# Shaping an antibody interface on UPF0212 protein ENP88_05795

Target, UPF0212 protein ENP88_05795 from Archaeoglobi (possibly one domain of it): MPDYIVAVQVGWIVKKVKSVEDAIRIAIAEAGKKLSPDLSFVRINVGTLDCPKCGSTFKSAFLVSKTALVGLVLEMKVFNAQSKEHAERIAKREIGKRMPNIAIEVLDVKEI

Starting antibody Fv: VH: EVQLVESGGGLVKPGGSLKLSCTASGFLVLAHDISWVRQTPEKRLEWVAFISAGLGDTYYPDTVKGRFTISRDNAENTLYLQMSSLKSEDTAIYYCARRGIFFLSYWGLGTTLTVSS VL: DIQMTQSPSSLSASLGGRVTITCKASQDIISYLAWYQHKPGKGPRLLIHYAKHLAPGIPSRFSGSGSGRDYSFSISNLEPEDVATYYCLQDYKGYSFGAGTKLELK

Co-folded model of the target and the binder:
Amino acid sequence: MPDYIVAVQVGWIVKKVKSVEDAIRIAIAEAGKKLSPDLSFVRINVGTLDCPKCGSTFKSAFLVSKTALVGLVLEMKVFNAQSKEHAERIAKREIGKRMPNIAIEVLDVKEI
Amino acid sequence: EVQLVESGGGLVKPGGSLKLSCTASGFLVLAHDISWVRQTPEKRLEWVAFISAGLGDTYYPDTVKGRFTISRDNAENTLYLQMSSLKSEDTAIYYCARRGIFFLSYWGLGTTLTVSS
Amino acid sequence: DIQMTQSPSSLSASLGGRVTITCKASQDIISYLAWYQHKPGKGPRLLIHYAKHLAPGIPSRFSGSGSGRDYSFSISNLEPEDVATYYCLQDYKGYSFGAGTKLELK
């Protein structure tokens, strides 16, 4: 059975921050902590929150009243999945276990 | 639209210093892993500097460690490569490249450094 | 450090033909391998990612295969615009490029 790379997007809430830069650094650190130790191999990237269908300006985070929403993209290797759809379900389940109450959207799946 | 524009290349004598710039548009430089990669006159591509999204951790290969420093200015949305103790082997076209979801996906057109007496 | 051994260093082929370029990694890179096209005056262009997947907008006459340590890249139906230098890149641990393959048309 083949291996897959699954890319998922999550919206990360950071409270009590004064800048977009701080919010992004905190989001990456907090997400990494939630994935550790079992999913420490998952790569964490900053994604966009803008509407991709209209091709509008990239935004990685929104800051309102010292609360920020940061777009993160998680890249997870899934071993020995039966299909792309199975790899997607595994990734959403395993990430979701570590990030309860966070909506997870699959962006892409590649067989490797 | 993602764009990266390198500048600041030129002619420098051995032992000299030079600072390259990479101005980004269409994304925040603090939000992505970004690298400097050079192409030598022999047409080899060599990674020379990396800065991580958010935290800004930096990494270098041994060939340039201690001589090159990558940095970023988030307000100007610009990366820099400060190069010192330059050697003739550093003669190359220098590119900045942004990691996409899966690999280095966005590259500039490059800026040329020549180190010659 | 992961070393990438790319061969051949140069190729000459006819329009409409097919060429194959290989890269061998010094250790298993688990398909963390990309192929790039580079032309003078331009930045490198990503063609193939994860060993075998076309990047967006890349024609299907470009292809990749392989796993483990051994990877191949092919161009079919060669066109004049394919004159370039081609590189593999591993990003499993750090970044390592192959030495490049210069493609010319006869």

Antibody residues carry the prefix H: for the heavy chain or L: for the light chain, and target residues have no prefix. Numbering runs sequentially along each chain shown. All structures and binding outcomes here are computer predictions, not measurements.

The site spans a helical patch around E21 and I24 and several strands with their adjoining loops. At the start, CDR-H1 meets the helical patch and V46. CDR-H3 lies over strands that mix nonpolar residues such as I5 with charged ones such as R43, E75 and K110. The light chain also reaches I5 and R43, and covers the end of the target sequence from K110 to I112. Each round mutates the parent, meaning the best design so far, and is judged against it.

## CDR-H1 and the loops over the strands

Round 1 makes H:A31G in CDR-H1, which is predicted to be beneficial. The alanine rests against V46, whereas the glycine forms a hydrogen bond with it, backbone to backbone. Across the interface, L:Y50 gains contact with K110 and L:K52 stops packing against E111. Glycine has no side chain and unusual backbone freedom, which may let the loop settle closer to the target. This design becomes the parent.

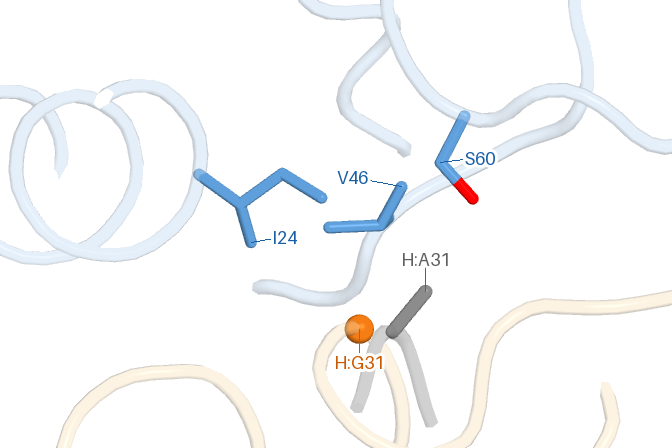
H:A31G beside I24, V46 and S60, with the old side chain in gray, the new one in orange and target residues in blue. Only one of the repeated predictions is pictured each time, with dashes for its possible hydrogen bonds; the description keeps to bonds found in a majority of the models.

Round 2 combines H:A53T, H:F102I and L:H49E, and the set is predicted to be severely damaging. In the parent, H:A53 of CDR-H2 only grazes I28 and N45, H:F102 of CDR-H3 nestles among I5, A7, E75, D108 and K110, and framework residue L:H49 lies against K110. The mutant cannot be placed reliably on the target. Losing the broadly engaged phenyl ring is a plausible cause, but the three effects cannot be separated.

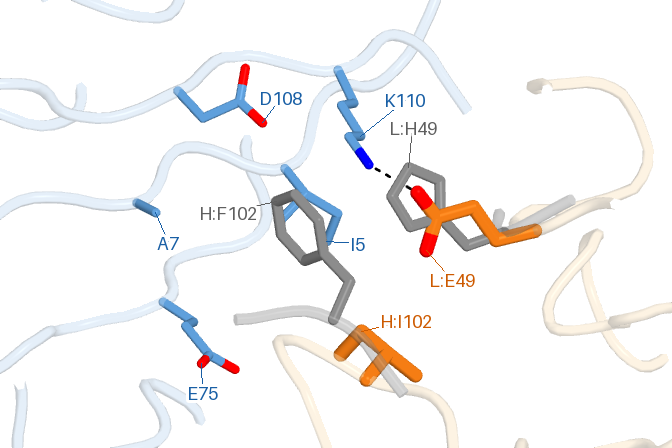
H:F102I and L:H49E, shown with I5, A7, E75, D108 and K110.

In round 3, L:Y50D in CDR-L2 is predicted to be very harmful. The tyrosine covers I5, K110 and I112 and hydrogen bonds to E75; with aspartate, no dependable binding geometry emerges. A short, charged side chain is probably costly to bury against two isoleucines, and E75 may repel it. The parent stays.

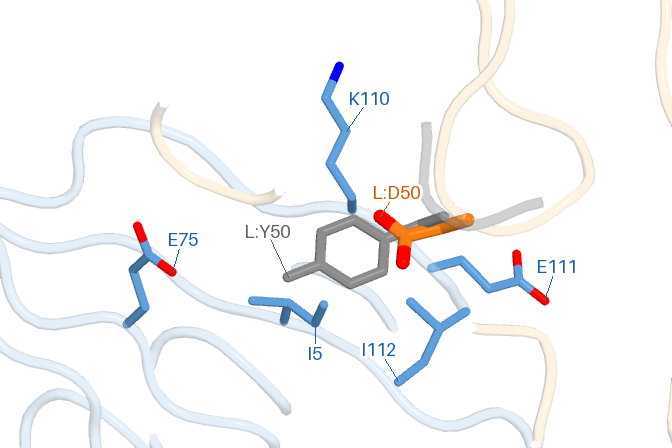
L:Y50D amid I5, E75, K110, E111 and I112.

Round 4 tries H:D33I in CDR-H1, predicted to be strongly deleterious. The aspartate makes only a glancing contact with N45, and the mutant yields no trustworthy complex to compare. The contacts do not explain so large a loss.

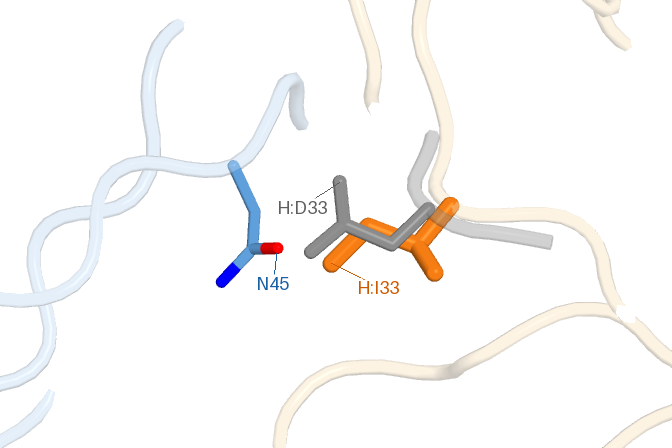
H:D33I next to N45.

Round 5 tests H:D33L, and this too is predicted to be highly damaging. Again the antibody's placement is uncertain. Two differently branched hydrophobic residues fare alike, which suggests that the aspartate's polarity or compactness matters, perhaps for loop shape. A residue can be important while hardly touching the target, and H:D33 is retained.

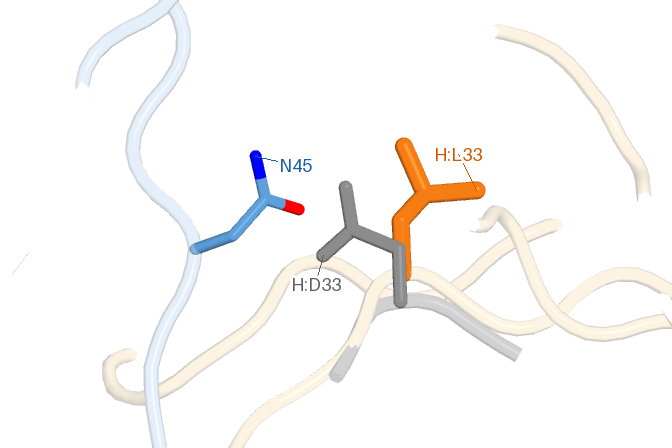
H:D33L next to N45.

H:L28M, the CDR-H1 mutation of round 6, is predicted to be neutral. Leucine brushes V20, I24 and S60, while the longer, more flexible methionine settles against V20 and I24. The chemistry suits this nonpolar part of the helix, but the closer contact brings no evident gain, so the parent keeps leucine.

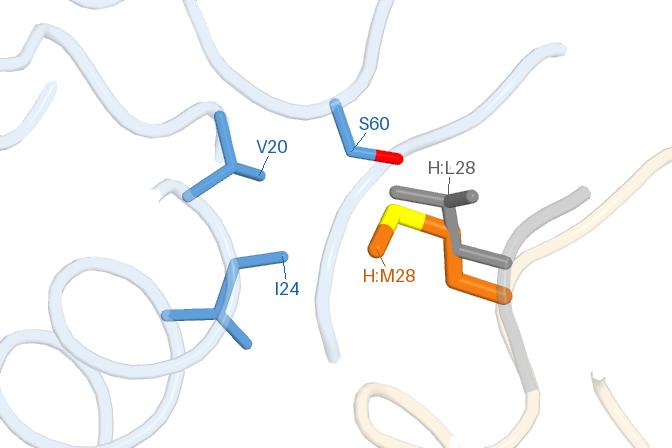
H:L28M near V20, I24 and S60.

Round 7 introduces H:G31I, which is predicted to be very harmful. Glycine holds its backbone against that of V46, whereas isoleucine leaves no credible bound arrangement. With glycine ahead of alanine and isoleucine far behind, the likely lesson is that this position lacks room for bulk or needs a flexible backbone. Glycine remains.

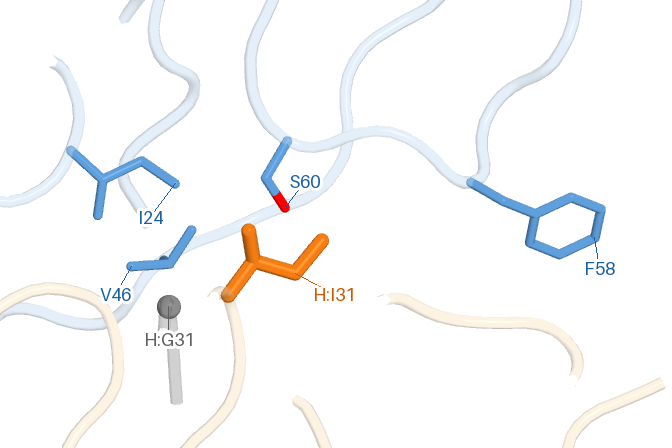
H:G31I with I24, V46, F58 and S60.

In round 8, H:F102W is predicted to be tolerated, with no real change. Tryptophan keeps the contacts with I5, A7, E75, D108 and K110 and adds a hydrogen bond to D108. The site appears to accept either aromatic ring, and the new bond may only repay the cost of taking polar groups out of water. Phenylalanine is carried forward.

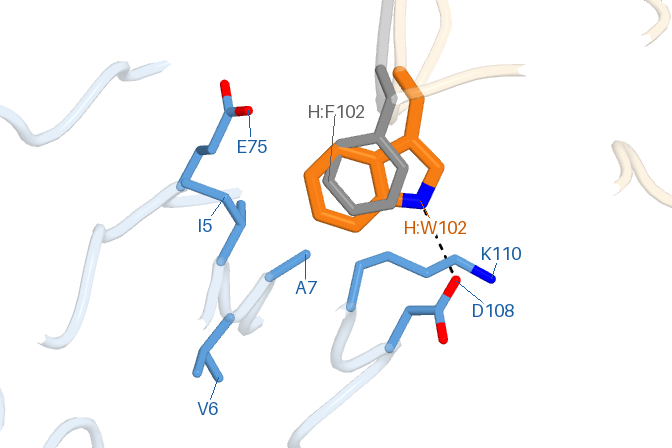
H:F102W among I5, V6, A7, E75, D108 and K110.

Round 9 makes H:L30I in CDR-H1, and it is predicted to be advantageous. Leucine contacts E21 and I24; isoleucine keeps both and also reaches R25. Nearby, H:L28 closes onto I24 and the backbone of H:D33 hydrogen bonds to N45, although L:Y50 loses its packing with K110. Moving the side chain's branch nearer the backbone may give a better fit to the helix. This is the new parent.

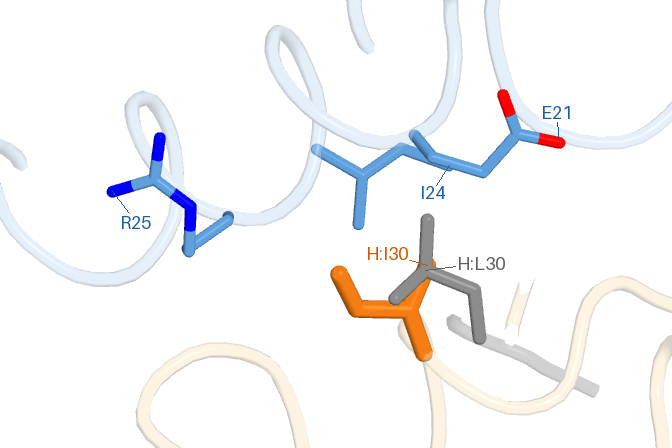
H:L30I against E21, I24 and R25.

## The light chain and the base of CDR-H3

Round 10 brings together H:Y106R, L:H49N and L:Y50F, a combination predicted to be strongly beneficial. In CDR-H3, H:Y106 has no consistent partner, but arginine forms a salt bridge with D50 and a hydrogen bond to T57. Light-chain position 49 only skims K110, before and after. L:F50 gives up the tyrosine's hydrogen bond to E75, keeps I5 and I112, and regains K110.

Other contacts shift too. The backbone of H:G26 bonds to T48, H:L28 moves from I24 to V20 and E21, and the backbone bonds from H:D33 to N45 and from L:D91 to R43 disappear. The new charge pair is an attractive explanation, but this round cannot credit any single mutation. All three pass into the parent.

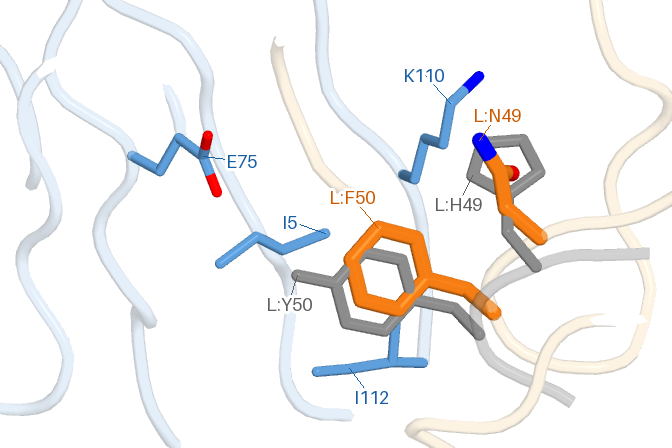
L:Y50F and L:H49N, shown with I5, E75, K110 and I112.

Round 11 turns to CDR-L3 with L:Y92F, predicted to be harmless but no improvement. Tyrosine has no lasting contact with the target, while phenylalanine leans on F41. This aromatic contact may be too peripheral to matter, and the mutation is not kept.

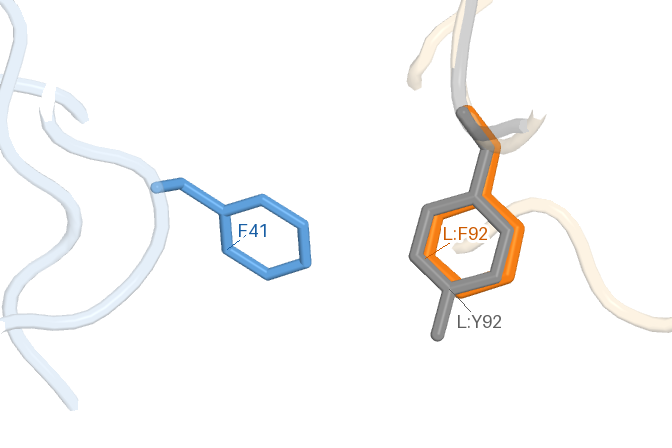
L:Y92F near F41.

In round 12, L:Y92L is likewise predicted to be neutral. Leucine just brushes R43, and L:D91 recovers its backbone hydrogen bond to that residue. Tyrosine, phenylalanine and leucine perform alike, so the target seems to ask little of this position. The parent is unchanged.

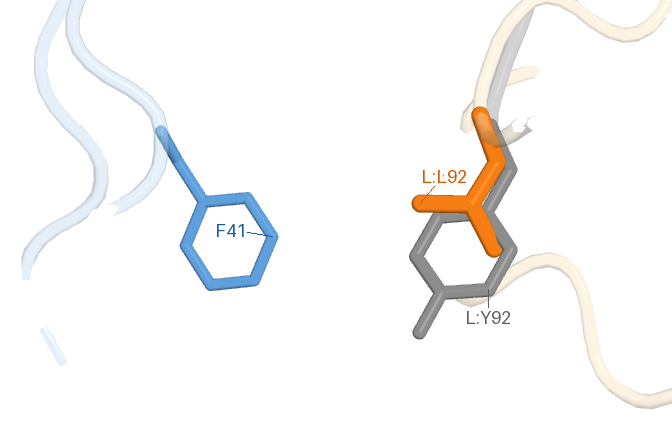
L:Y92L, shown with F41.

Round 13 tests L:F50Q, which is predicted to be tolerated, leaving the design about level with the parent. Glutamine holds I5 and I112 but loses K110. Meanwhile L:I30 meets K77, the L:D91 backbone bonds to R43, and H:G31 loses its bond to V46. A ring is evidently optional here, which supports the idea that aspartate's charge or short reach is the trouble in round 3. Phenylalanine stays.

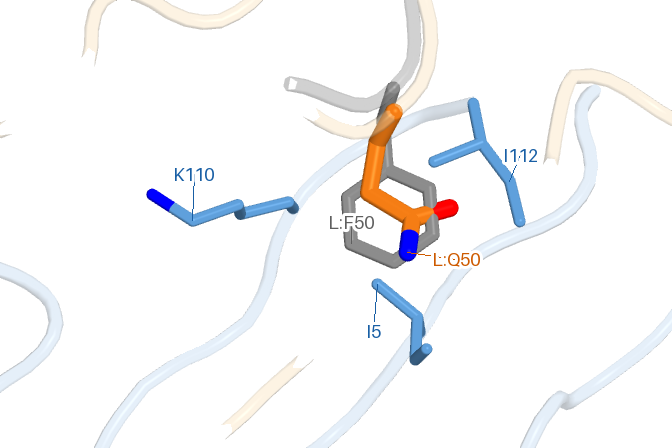
L:F50Q beside I5, K110 and I112.

## Around R43, T48 and D50

Round 14 combines H:F27I, L:Y32L and L:D91L, and the result is predicted to be severely deleterious. In the parent, H:F27 of CDR-H1 rests on T48, L:Y32 of CDR-L1 lightly touches I5, K77 and I112, and L:D91 of CDR-L3 forms a salt bridge with R43. The mutant has no reliable modelled complex. Replacing an arginine's acidic partner with leucine could be costly, though either lost ring might also contribute. None of the mutations is adopted.

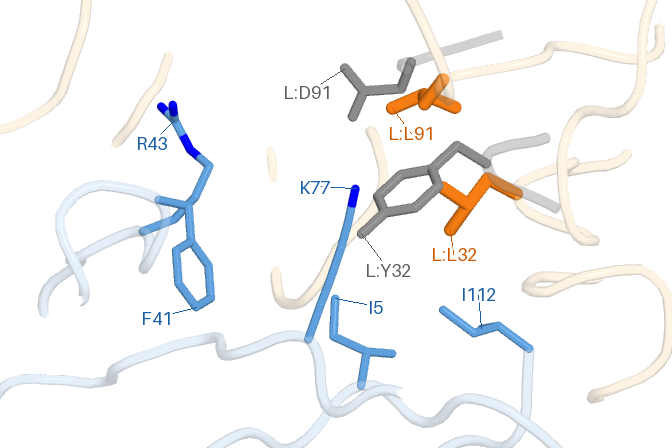
L:Y32L and L:D91L, shown with I5, F41, R43, K77 and I112.

Round 15 groups H:R106Y, L:S31N and L:H53N, which together are predicted to be very damaging. Restoring tyrosine removes the links to D50 and T57. In CDR-L1, L:N31 only grazes I112, where serine sits snugly. In CDR-L2, L:N53 retains K110 but lacks histidine's hydrogen bond to the E111 backbone. The losses extend along CDR-H3: H:R98 loses its own salt bridge with D50, and H:I101 comes away from N45 and P52. This suggests a wider loosening of the loop, with no single mutation identifiable as the cause. The parent stands.

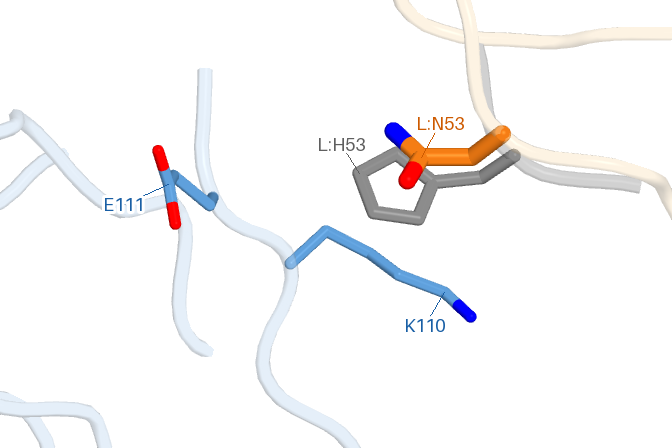
L:H53N beside K110 and E111.

In round 16, H:F27L is predicted to be neutral. Leucine has a fainter contact with T48 than phenylalanine does, while H:H32 gains packing against G47 and T48, perhaps in compensation. The bond between H:G31 and V46 again vanishes without a net penalty, hinting that glycine's value lies more in its size or flexibility than in that bond. H:F27 is retained.

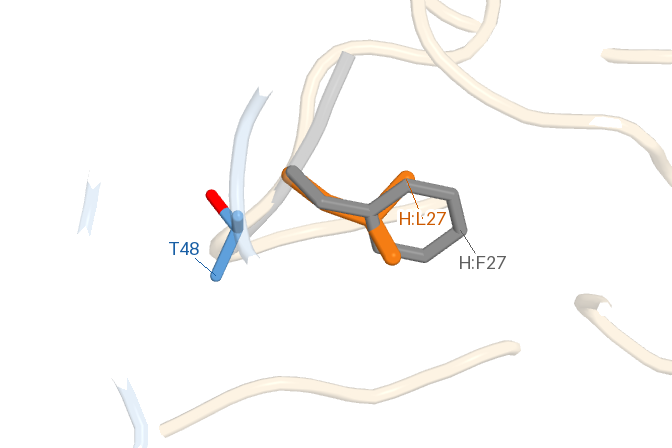
H:F27L next to T48.

Round 17 makes H:R99A in CDR-H3, and it is predicted to be harmful. The arginine forms a salt bridge with E75 while lying against the similarly charged R43. Alanine manages only a faint contact with N45, although L:Y32 gains one with I5. Any relief of repulsion is apparently outweighed by the lost salt bridge and packing, so the arginine stays.

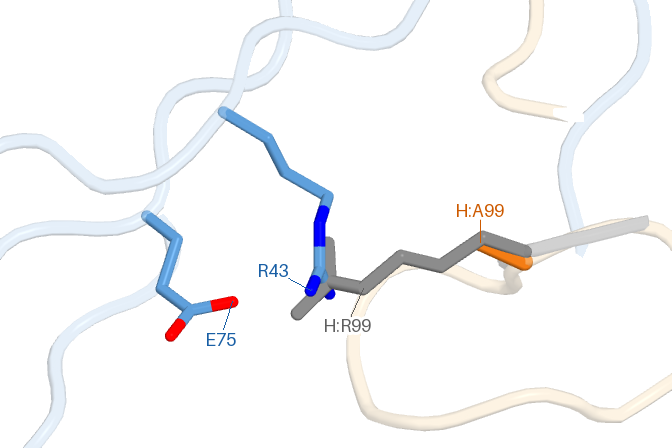
H:R99A with R43 and E75.

H:R106T, in round 18, is predicted to be deleterious. Arginine engages D50 and T57, whereas the short, uncharged threonine finds no stable partner. Because this position changes alone, the result supports a real contribution from the arginine, probably through its reach and charge. It does not show that the arginine accounts for the whole effect in rounds 10 and 15. The parent keeps H:R106.

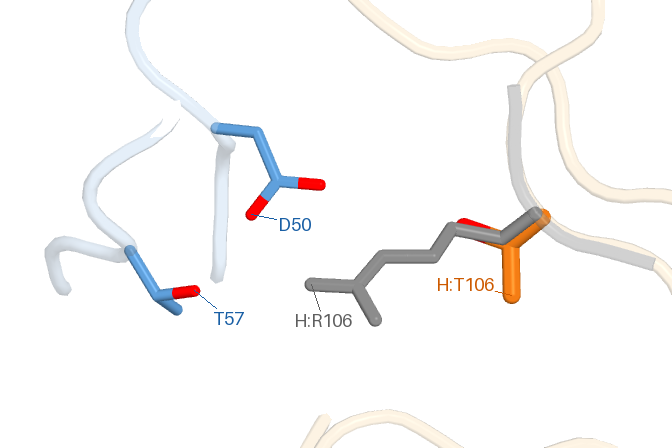
H:R106T with D50 and T57.

## The interface as a whole

The best design is the one from round 10, carrying H:A31G, H:L30I, H:Y106R, L:H49N and L:Y50F. It is predicted to bind far better than the starting antibody, and its interface is modelled with confidence.

Final antibody Fv: VH: EVQLVESGGGLVKPGGSLKLSCTASGFLVIGHDISWVRQTPEKRLEWVAFISAGLGDTYYPDTVKGRFTISRDNAENTLYLQMSSLKSEDTAIYYCARRGIFFLSRWGLGTTLTVSS VL: DIQMTQSPSSLSASLGGRVTITCKASQDIISYLAWYQHKPGKGPRLLINFAKHLAPGIPSRFSGSGSGRDYSFSISNLEPEDVATYYCLQDYKGYSFGAGTKLELK

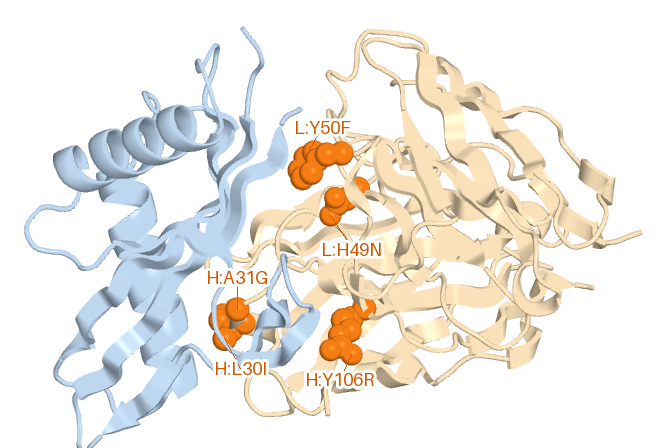
The final complex, with the target in pale blue, the antibody in pale orange and the side chains that differ from the start as orange spheres.

The predictions favor a CDR-H1 that fits closely along the target, with isoleucine at H:30 against E21, I24 and R25, and glycine at H:31 beside V46. Over the strands, they favor an aromatic residue at H:102, either phenylalanine or tryptophan, and an uncharged side chain at L:50 long enough to reach I5 and I112. They also favor arginines at H:99 and H:106 to pair with E75 and D50. The modelled interface further links H:R98 to D50, L:D91 to R43, and L:K52 and L:H53 to E111, though no single mutation tests those pairings.

The changes to avoid are bulk at H:31, a branched hydrophobic residue in place of H:D33, aspartate at L:50, and short, uncharged replacements for H:R99 or H:R106. Conservative hydrophobic swaps at H:28 and L:92, or leucine at H:27, make little predicted difference. On this target, the predictions reward close loop fit and well-placed charge pairs more consistently than added contact alone.